Mutating a nanobody against regucalcin

The target was regucalcin from a protostome, possibly a single domain of the protein. The site combined strands, their adjoining loops and a small piece of helix, and the binder was a nanobody of 114 residues.

Target sequence: MFYTHSIPRKIFSYDYDIHSGEASREEVVVDFTDKEWSEYGMPDGMTTDVMDKLWVAAFKSSRVFQIDPETGKILQTIKFPVSEMTSCCFGGPNYDELYVTSSHLSLTDEEFKNNEPLAGSLFKVTETGAKGRPAFSFQG

Starting nanobody: QVQLVETGGGLVQPGGSLRLSCTASGFTDSKGFVTWYRQAPGKQRELVAVIFLIGNSTNYTDSVRGRFTISRDNTKNMVYLQMNSLKPEDTAVYYCNVEGSDSWGQGTQVTVSS

Predicted starting complex, target first:
Amino acid sequence: MFYTHSIPRKIFSYDYDIHSGEASREEVVVDFTDKEWSEYGMPDGMTTDVMDKLWVAAFKSSRVFQIDPETGKILQTIKFPVSEMTSCCFGGPNYDELYVTSSHLSLTDEEFKNNEPLAGSLFKVTETGAKGRPAFSFQG
Amino acid sequence: QVQLVETGGGLVQPGGSLRLSCTASGFTDSKGFVTWYRQAPGKQRELVAVIFLIGNSTNYTDSVRGRFTISRDNTKNMVYLQMNSLKPEDTAVYYCNVEGSDSWGQGTQVTVSS
Repeated sequence: MFYTHSIPRKIFSYDYDIHSGEASREEVVVDFTDKEWSEYGMPDGMTTDVMDKLWVAAFKSSRVFQIDPETGKILQTIKFPVSEMTSCCFGGPNYDELYVTSSHLSLTDEEFKNNEPLAGSLFKVTETGAKGRPAFSFQG
Repeated sequence: QVQLVETGGGLVQPGGSLRLSCTASGFTDSKGFVTWYRQAPGKQRELVAVIFLIGNSTNYTDSVRGRFTISRDNTKNMVYLQMNSLKPEDTAVYYCNVEGSDSWGQGTQVTVSS
């Protein structure tokens, strides 16, 4: 199980006991406070693909990262014309279309109008080489 | 170094069409995007359209959605802006830009006038 903390800017992994509901063995997968990550904002919403790689929207970075959770290394970086990437998920008929949400929460009206007029848009990215899993939202 | 050359502008009547081209040198290994901007006299540059270099997905501002189409020829490092149903409000110098860089070409003038 993977979990993002925008503050303190880390992604954690846990061993999860389905019977007790307890998480254990917390490990840092990626630390956005490290020097190599220092310019990439804060980790926000994330998803996984069928190869169990992480896809992380990084708020104030203009980026979504594909990350190998076993090594902490970036496998892909997708750049966007807006800074506040908030979440991502796979969709489409074959679950190979990455949908990425954005915001303009911290932008002034002038920054939004003049610099990031697409902020708040839903972006679709295809041909990432990855597929997600069907969402399980209605079966309880 | 990225060098940008915009072409295809001109004078056209309202309702007409133009196709702009953007050529970029030095662009090789980006998972980013290419943007068309425009700048009317006395105004700031404004974003018009974006195309992602992975998968060629596109996004548009509301002022041009349904009228303009951004596209790419991967084999020639070229990005196009097809402009249909042109209006006087579309009169501007049009620029392409790679990933929001500070490098700008000369732009190409589009004038929509009766």

Numbering runs sequentially along each chain, not by an antibody scheme. All structures and binding effects described here came from computation rather than measurement.

The target offered a hydrophobic patch of Phe80, Pro81, Pro117, Leu118 and Phe123, flanked by the stretches Gln76 to Lys79 and Lys124 to Thr128. The nanobody initially covered the patch with Phe33 of CDR1, Val50, Phe52 and Asn59 of CDR2, and framework residues Leu47 and Thr61. Each trial mutated the best design so far, called the baseline.

Trial 1. Phe33→Tyr with Ser57→Gly seemed, in the model, to diminish affinity. Tyr33 lay against the target's Lys79, Phe80 and Pro81, as phenylalanine had. In CDR2, Ser57 had hydrogen-bonded to the backbone of target Lys124, which glycine only grazed, and the nearby Gly55 lost its backbone hydrogen bond to target Thr126. A loosened CDR2 was a plausible cause, although the tyrosine could have contributed. The starting design remained the baseline.

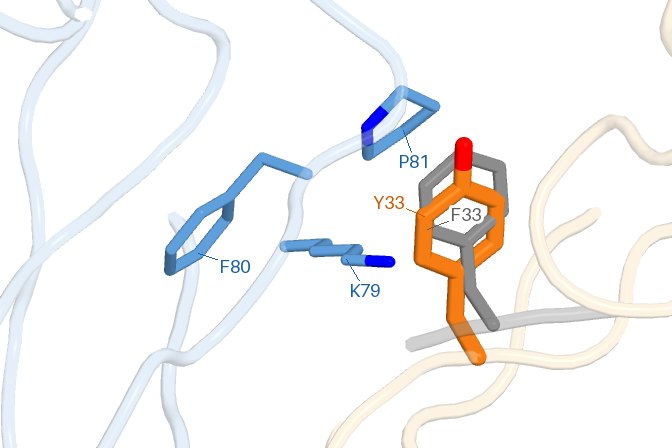
Phe33→Tyr beside target Lys79, Phe80 and Pro81, with the old side chain gray, the new one orange and target residues blue. In every panel, a dashed line is a polar contact in that particular model; some don't hold up in repeat predictions, and the text doesn't count them.

Trial 2. With Lys31→Phe and Ser57→Gly installed, the nanobody was predicted to be a far inferior binder. Lys31, in CDR1, had formed a backbone-to-backbone hydrogen bond with target Lys79. Phenylalanine could in principle have kept that bond, but no reliable pose emerged, so the contacts could not explain the size of the loss. Neither mutation was kept.

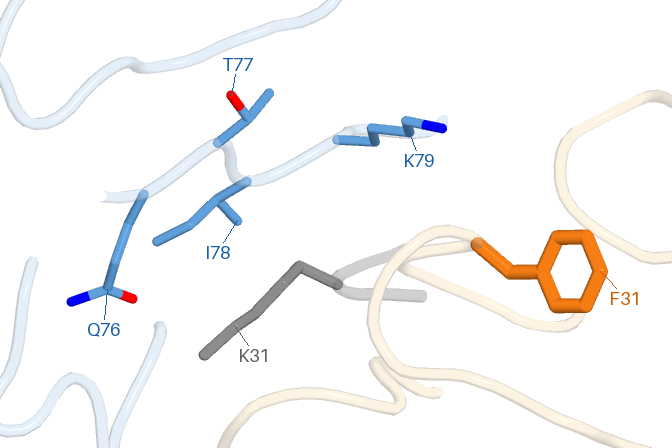
Lys31→Phe overlaid on the baseline pose, near target Gln76 to Lys79.

Trial 3. Phe33→Tyr with Phe52→Tyr greatly weakened predicted affinity for the target. Both original rings had rested on the target's Phe80 and Pro81, with Phe52 also reaching Phe123. The variant could not be placed with confidence and was dropped. Its added hydroxyls may have been hard to accommodate, since burying a hydroxyl without a hydrogen-bond partner is costly.

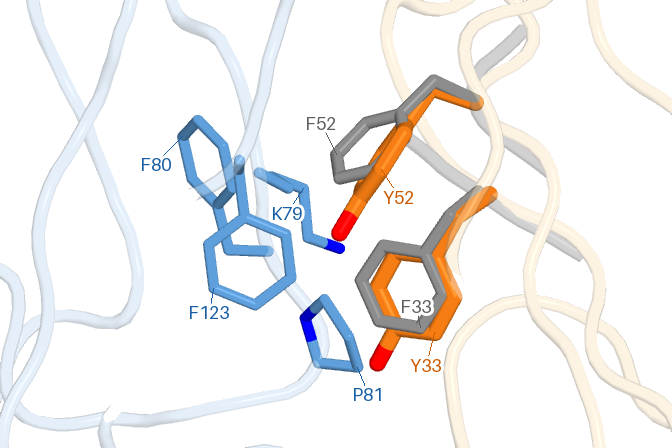
Phe52→Tyr and Phe33→Tyr with target Lys79, Phe80, Pro81 and Phe123.

Trial 4. The computed outcome for Phe33→Leu with Phe52→Leu, relative to the baseline, was a wash. Leu33 preserved the packing against target Lys79, Phe80 and Pro81. Leu52 held on to target Phe80 but gave up Pro81 and Phe123. Apparently neither position strictly needed an aromatic ring, and some packing at 52 was dispensable. The baseline stayed unchanged.

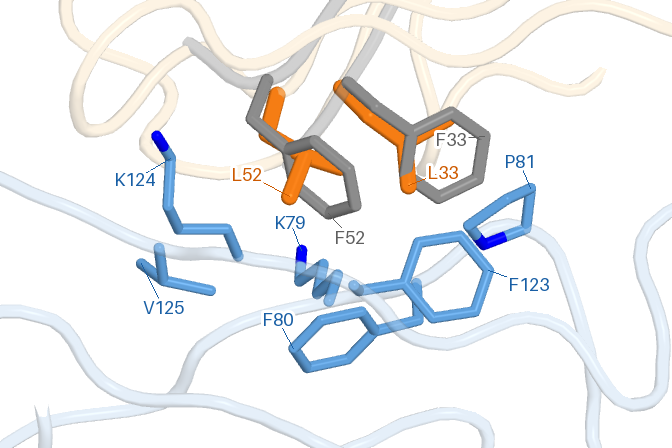
Phe52→Leu and Phe33→Leu near target Lys79 to Pro81 and Phe123 to Val125.

Trial 5. Ile54→Arg with Asn56→Gly, both in CDR2, seemed to enhance modelled affinity. Isoleucine had leaned on target Glu127, whereas arginine packed against both Thr126 and Glu127 and hydrogen-bonded to Gln76. Its length and polar tip appeared to suit this polar edge of the site. Position 56 had no persistent target contact before or after, but glycine may have helped the loop turn, so the credit could not be divided. Although Gly55 lost its bond to target Thr126, this design became the baseline.

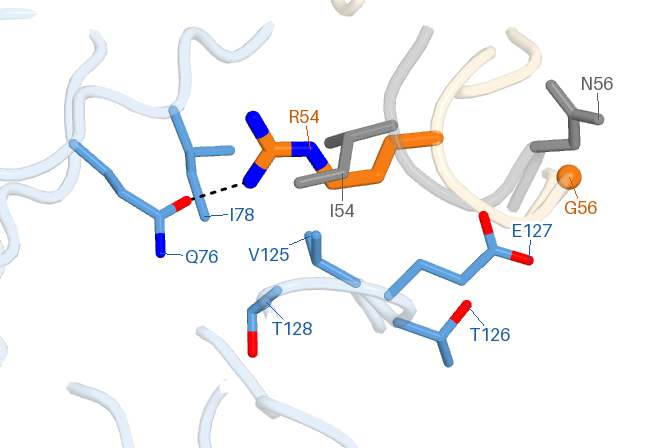
Ile54→Arg and Asn56→Gly near target Gln76, Ile78 and Val125 to Thr128.

Trial 6. With Arg54→Asn and Ser57→Gly in place, the nanobody was expected to bind much more weakly. No dependable pose was found. Asparagine was probably too short to reproduce arginine's reach to target Gln76, and glycine lacked the hydroxyl with which serine could bond to the target's Lys124 backbone. Either loss might have mattered, and the pair was discarded.

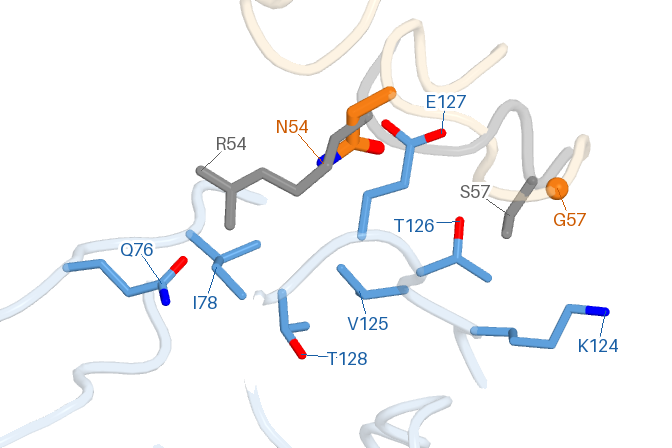
Arg54→Asn and Ser57→Gly near target Gln76, Ile78 and Lys124 to Thr128.

Trial 7. Val50→Ala with Gly55→Tyr sharply lowered predicted affinity. Val50 had nestled against the target's Pro81 and Leu118, while Gly55 only brushed Thr126 and Glu127 in this baseline. The variant had no convincing pose and was set aside. Alanine may have left a gap over the hydrophobic patch, or tyrosine may have crowded the CDR2 turn.

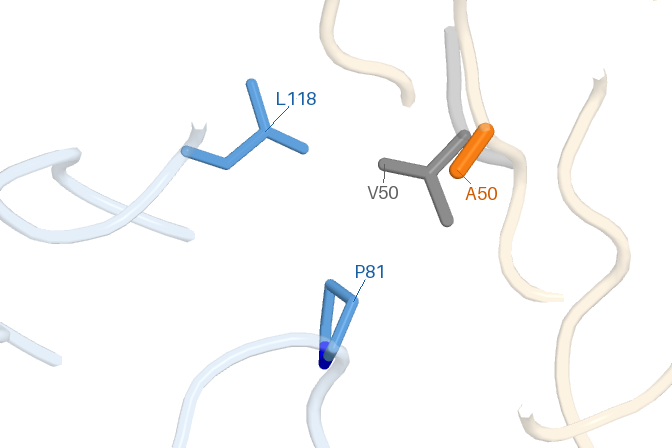
Val50→Ala overlaid on the baseline pose, beside target Pro81 and Leu118.

Trial 8. For Phe33→Ile with Ser57→Trp, the computed outcome was a large loss. The model could not settle on a pose, and the baseline stood. Tryptophan put a bulky ring system where a small serine had bonded to the target's Lys124 backbone, making it a natural suspect. Isoleucine, however, branches closer to the backbone than the leucine tolerated earlier, and might also have fitted poorly against target Phe80 and Pro81.

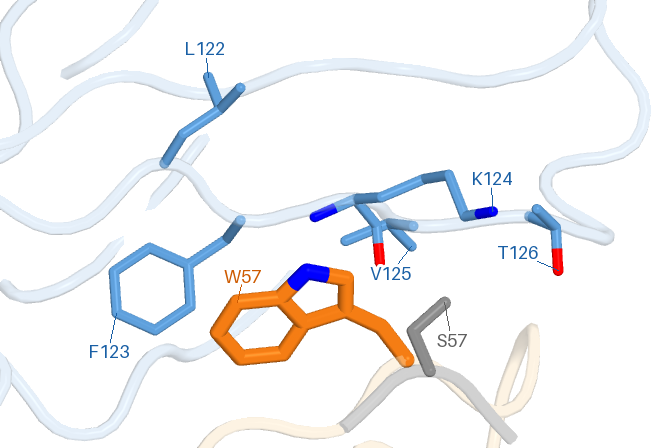
Ser57→Trp overlaid on the baseline pose, along target Leu122 to Thr126.

Trial 9. Together, Val50→Thr, Arg54→Lys and Gly55→Ser seemed to diminish predicted affinity severely. The changes looked conservative, yet left no trustworthy pose. Threonine brought a hydroxyl to a position facing target Pro81 and Leu118, lysine kept the charge but lacked arginine's broad hydrogen-bonding group for target Gln76, and serine restricted the turn. Their effects could not be separated, and none was retained.

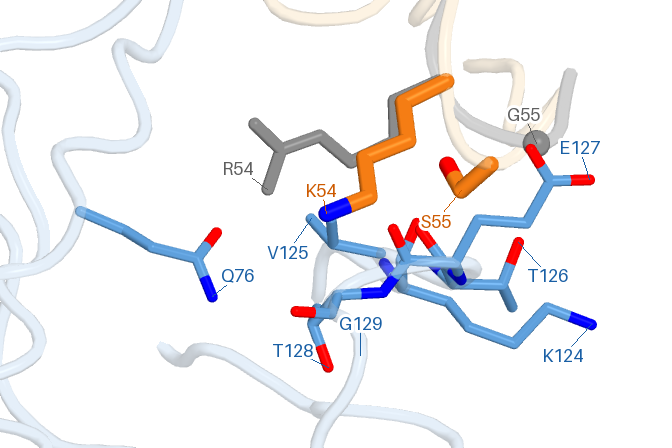
Arg54→Lys and Gly55→Ser overlaid on the baseline pose, near target Gln76 and Lys124 to Gly129.

Trial 10. Carrying Gly55→Asp and Ser57→Ala, the nanobody was modelled as a far poorer binder. Alanine removed the hydroxyl that had faced the target's Lys124 backbone, and aspartate introduced a negative charge near target Glu127. A missing hydrogen bond and charge repulsion were both possible explanations, with no reliable pose to check them against. The baseline was kept.

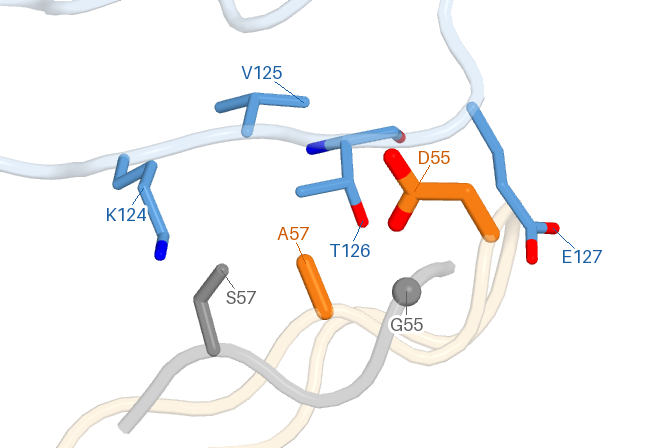
Ser57→Ala and Gly55→Asp beside target Lys124 to Glu127.

Trial 11. Ser57→Arg with Glu99→Asp greatly reduced expected affinity. Glu99, in CDR3, had begun with a salt bridge to target Lys79 but hardly reached it in this baseline, so shortening it had little contact to remove. Arginine seemed the likelier problem, being much longer than serine and positively charged beside target Lys124. The pose was unresolved and the variant was rejected.

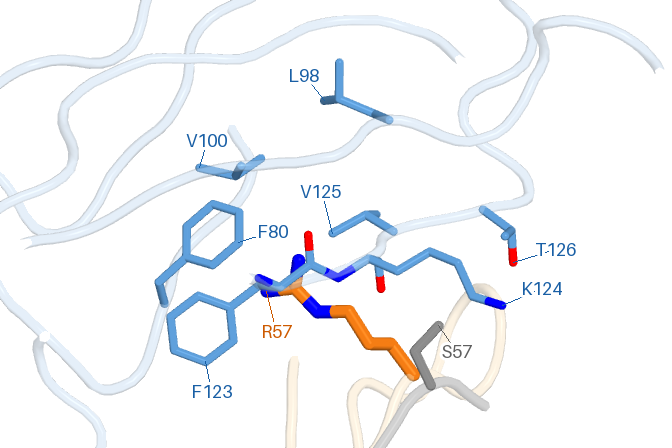
Ser57→Arg overlaid on the baseline pose, near target Phe80, Leu98, Val100 and Phe123 to Thr126.

Trial 12. Measured against the baseline's prediction, the computed outcome for Phe52→Asp with Gly55→Thr was a heavy loss. In this baseline, Phe52 lay against the target's Phe80, Phe123 and Val125, nonpolar surroundings in which a charged carboxylate would be costly to bury. Threonine also put a branched side chain into the turn. No confident placement was available to distinguish these ideas, and neither mutation went forward.

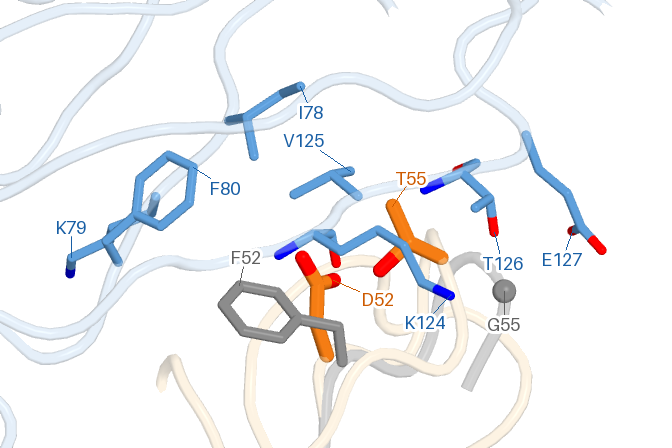
Phe52→Asp and Gly55→Thr overlaid on the baseline pose, near target Ile78 to Phe80 and Lys124 to Glu127.

Trial 13. Gly32→Asn, Phe52→Gln and Glu99→Asp together seemed to enhance computed affinity. In CDR1, Gly32 had made no lasting contact, whereas Asn32 packed against target Ile78 and Lys79 and hydrogen-bonded to the Lys79 backbone. Gln52 kept only the contact with target Phe80, and Asp99 remained at the fringe of Lys79. Elsewhere, Arg54 and Gly55 gained backbone hydrogen bonds to target Thr126, while framework Gln44 lost its bond to target Asn114. The new polar contacts may have outweighed the reduced packing, though no mutation was tested alone. All three entered the baseline.

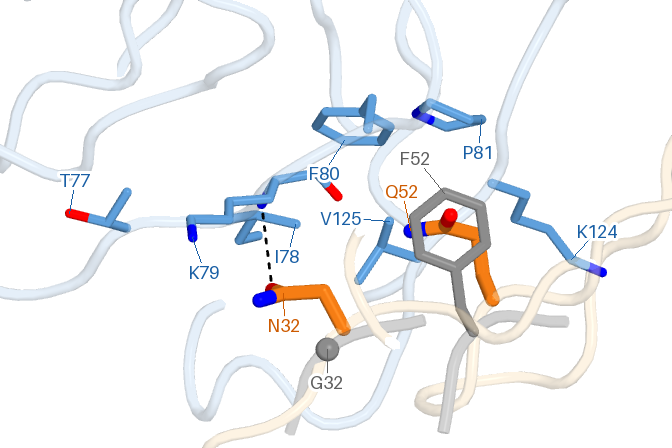
Phe52→Gln and Gly32→Asn near target Thr77 to Pro81, Lys124 and Val125.

Trial 14. With Val50→Phe and Asn59→Gly installed, the nanobody was predicted to be an inferior binder. Phe50 kept valine's contacts with target Pro81 and Leu118 and added Phe123. Asn59 had packed against target Leu118 and Phe123, but glycine merely skimmed Leu118. Gln52 came away from target Phe80, although Gln44 regained its bond to target Asn114. The larger ring apparently either failed to compensate for the missing side chain or disturbed the fit itself. The baseline held.

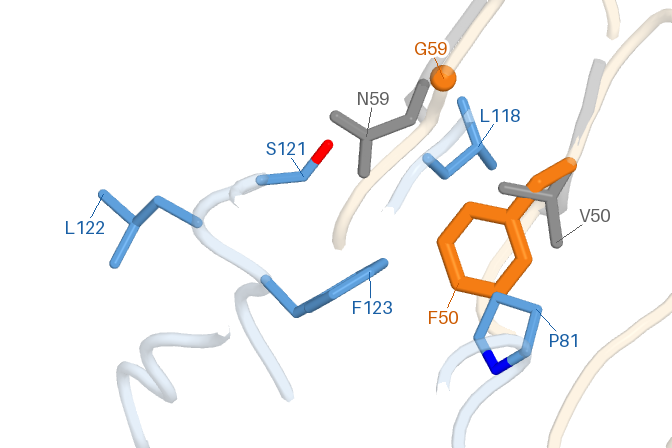
Val50→Phe and Asn59→Gly near target Pro81, Leu118 and Ser121 to Phe123.

Trial 15. Phe33→Tyr with Gly55→Val strongly weakened predicted affinity and was not adopted. Gly55 had been bonding through its backbone to target Thr126, and valine tolerates far fewer backbone conformations, so it may have distorted that turn. Tyrosine again brought a hydroxyl toward target Lys79, Phe80 and Pro81. Without a credible pose, both explanations remained tentative.

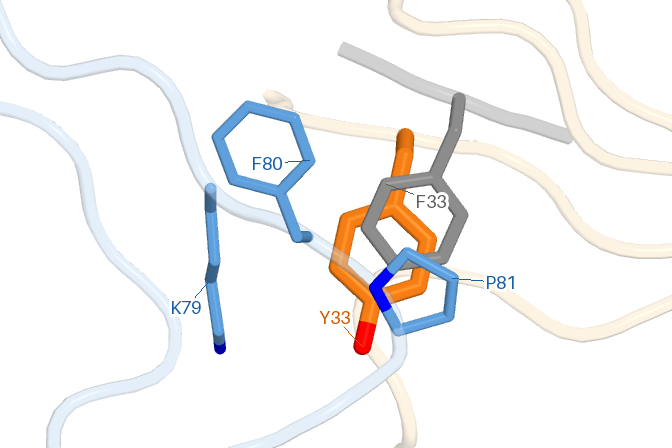
Phe33→Tyr with target Lys79, Phe80 and Pro81.

Trial 16. The modelled outcome for Val50→Thr, Gly55→Phe and Asp99→Asn was a large loss, with no well-defined pose. Asp99 had scarcely met target Lys79, so neutralizing it removed little direct contact. More likely causes were the polar threonine against target Pro81 and Leu118, or a ring replacing the glycine bonded to target Thr126. The baseline was unchanged.

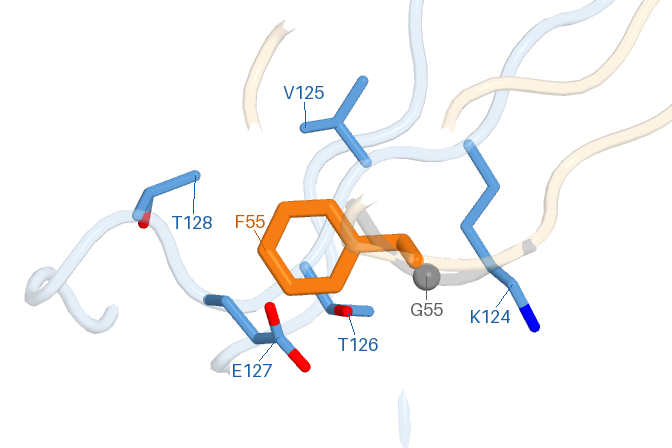
Gly55→Phe overlaid on the baseline pose, beside target Lys124 to Thr128.

Trial 17. Phe33→Tyr, Gly55→Val and Ser57→Gly seemed to diminish modelled affinity drastically. This repeated trial 15 while also removing the serine that had bonded to and packed against target Lys124. If a glycine at 57 returned any flexibility to the loop, it was not enough to recover a reliable pose. The variant was dropped.

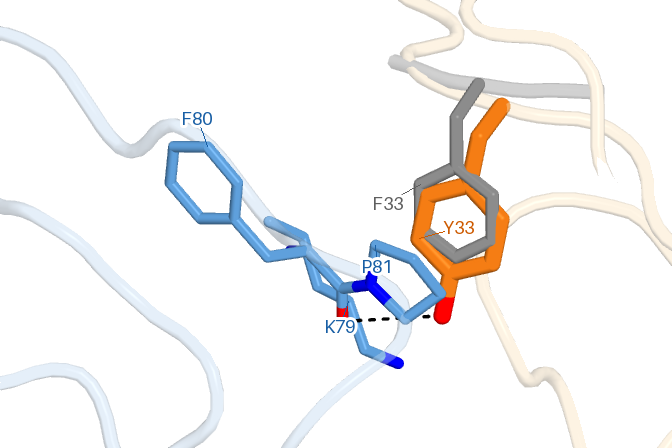
Phe33→Tyr shown against target Lys79, Phe80 and Pro81.

The best design overall came from trial 13 and carried Gly32→Asn, Phe52→Gln, Ile54→Arg, Asn56→Gly and Glu99→Asp. It was predicted to bind far better than the starting nanobody, with moderate confidence in its interface.

Final nanobody: QVQLVETGGGLVQPGGSLRLSCTASGFTDSKNFVTWYRQAPGKQRELVAVIQLRGGSTNYTDSVRGRFTISRDNTKNMVYLQMNSLKPEDTAVYYCNVDGSDSWGQGTQVTVSS

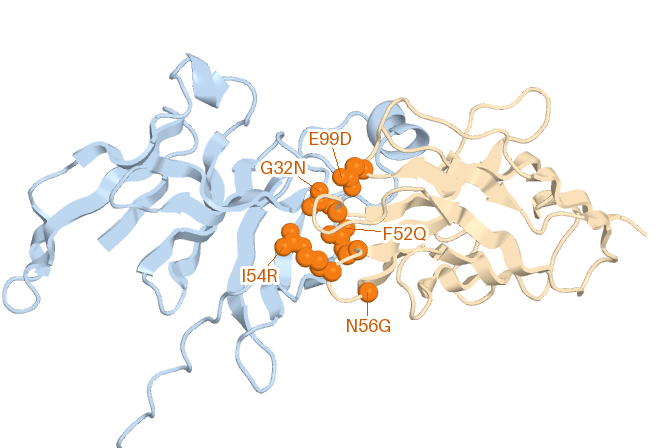
The final complex, with the target pale blue, the nanobody pale orange and side chains that differ from the start as orange spheres.

For this target, the predictions favored a packed center with hydrogen bonds on either side. At the center, the nanobody's Phe33, Leu47, Val50, Asn59 and Thr61 covered the target's hydrophobic patch. Position 33 suited phenylalanine or leucine, and 50 suited the compact, nonpolar valine. Position 52 accepted phenylalanine, leucine or neutral glutamine against target Phe80.

At the edges, the favored design used Asn32 to reach the target's Lys79 backbone, the long Arg54 to reach Gln76, the backbones of Arg54 and Gly55 to bond with Thr126, and the small Ser57 to bond with the Lys124 backbone.

The predictions argued most consistently against replacing the nanobody's Gly55 or Ser57. Tyrosine at 33, tyrosine or aspartate at 52, asparagine or lysine at 54, glycine at 59 and every substitution tried at 50 also appeared only in designs with weaker predicted binding. Because mutations always came in combination, these were patterns across trials rather than isolated effects.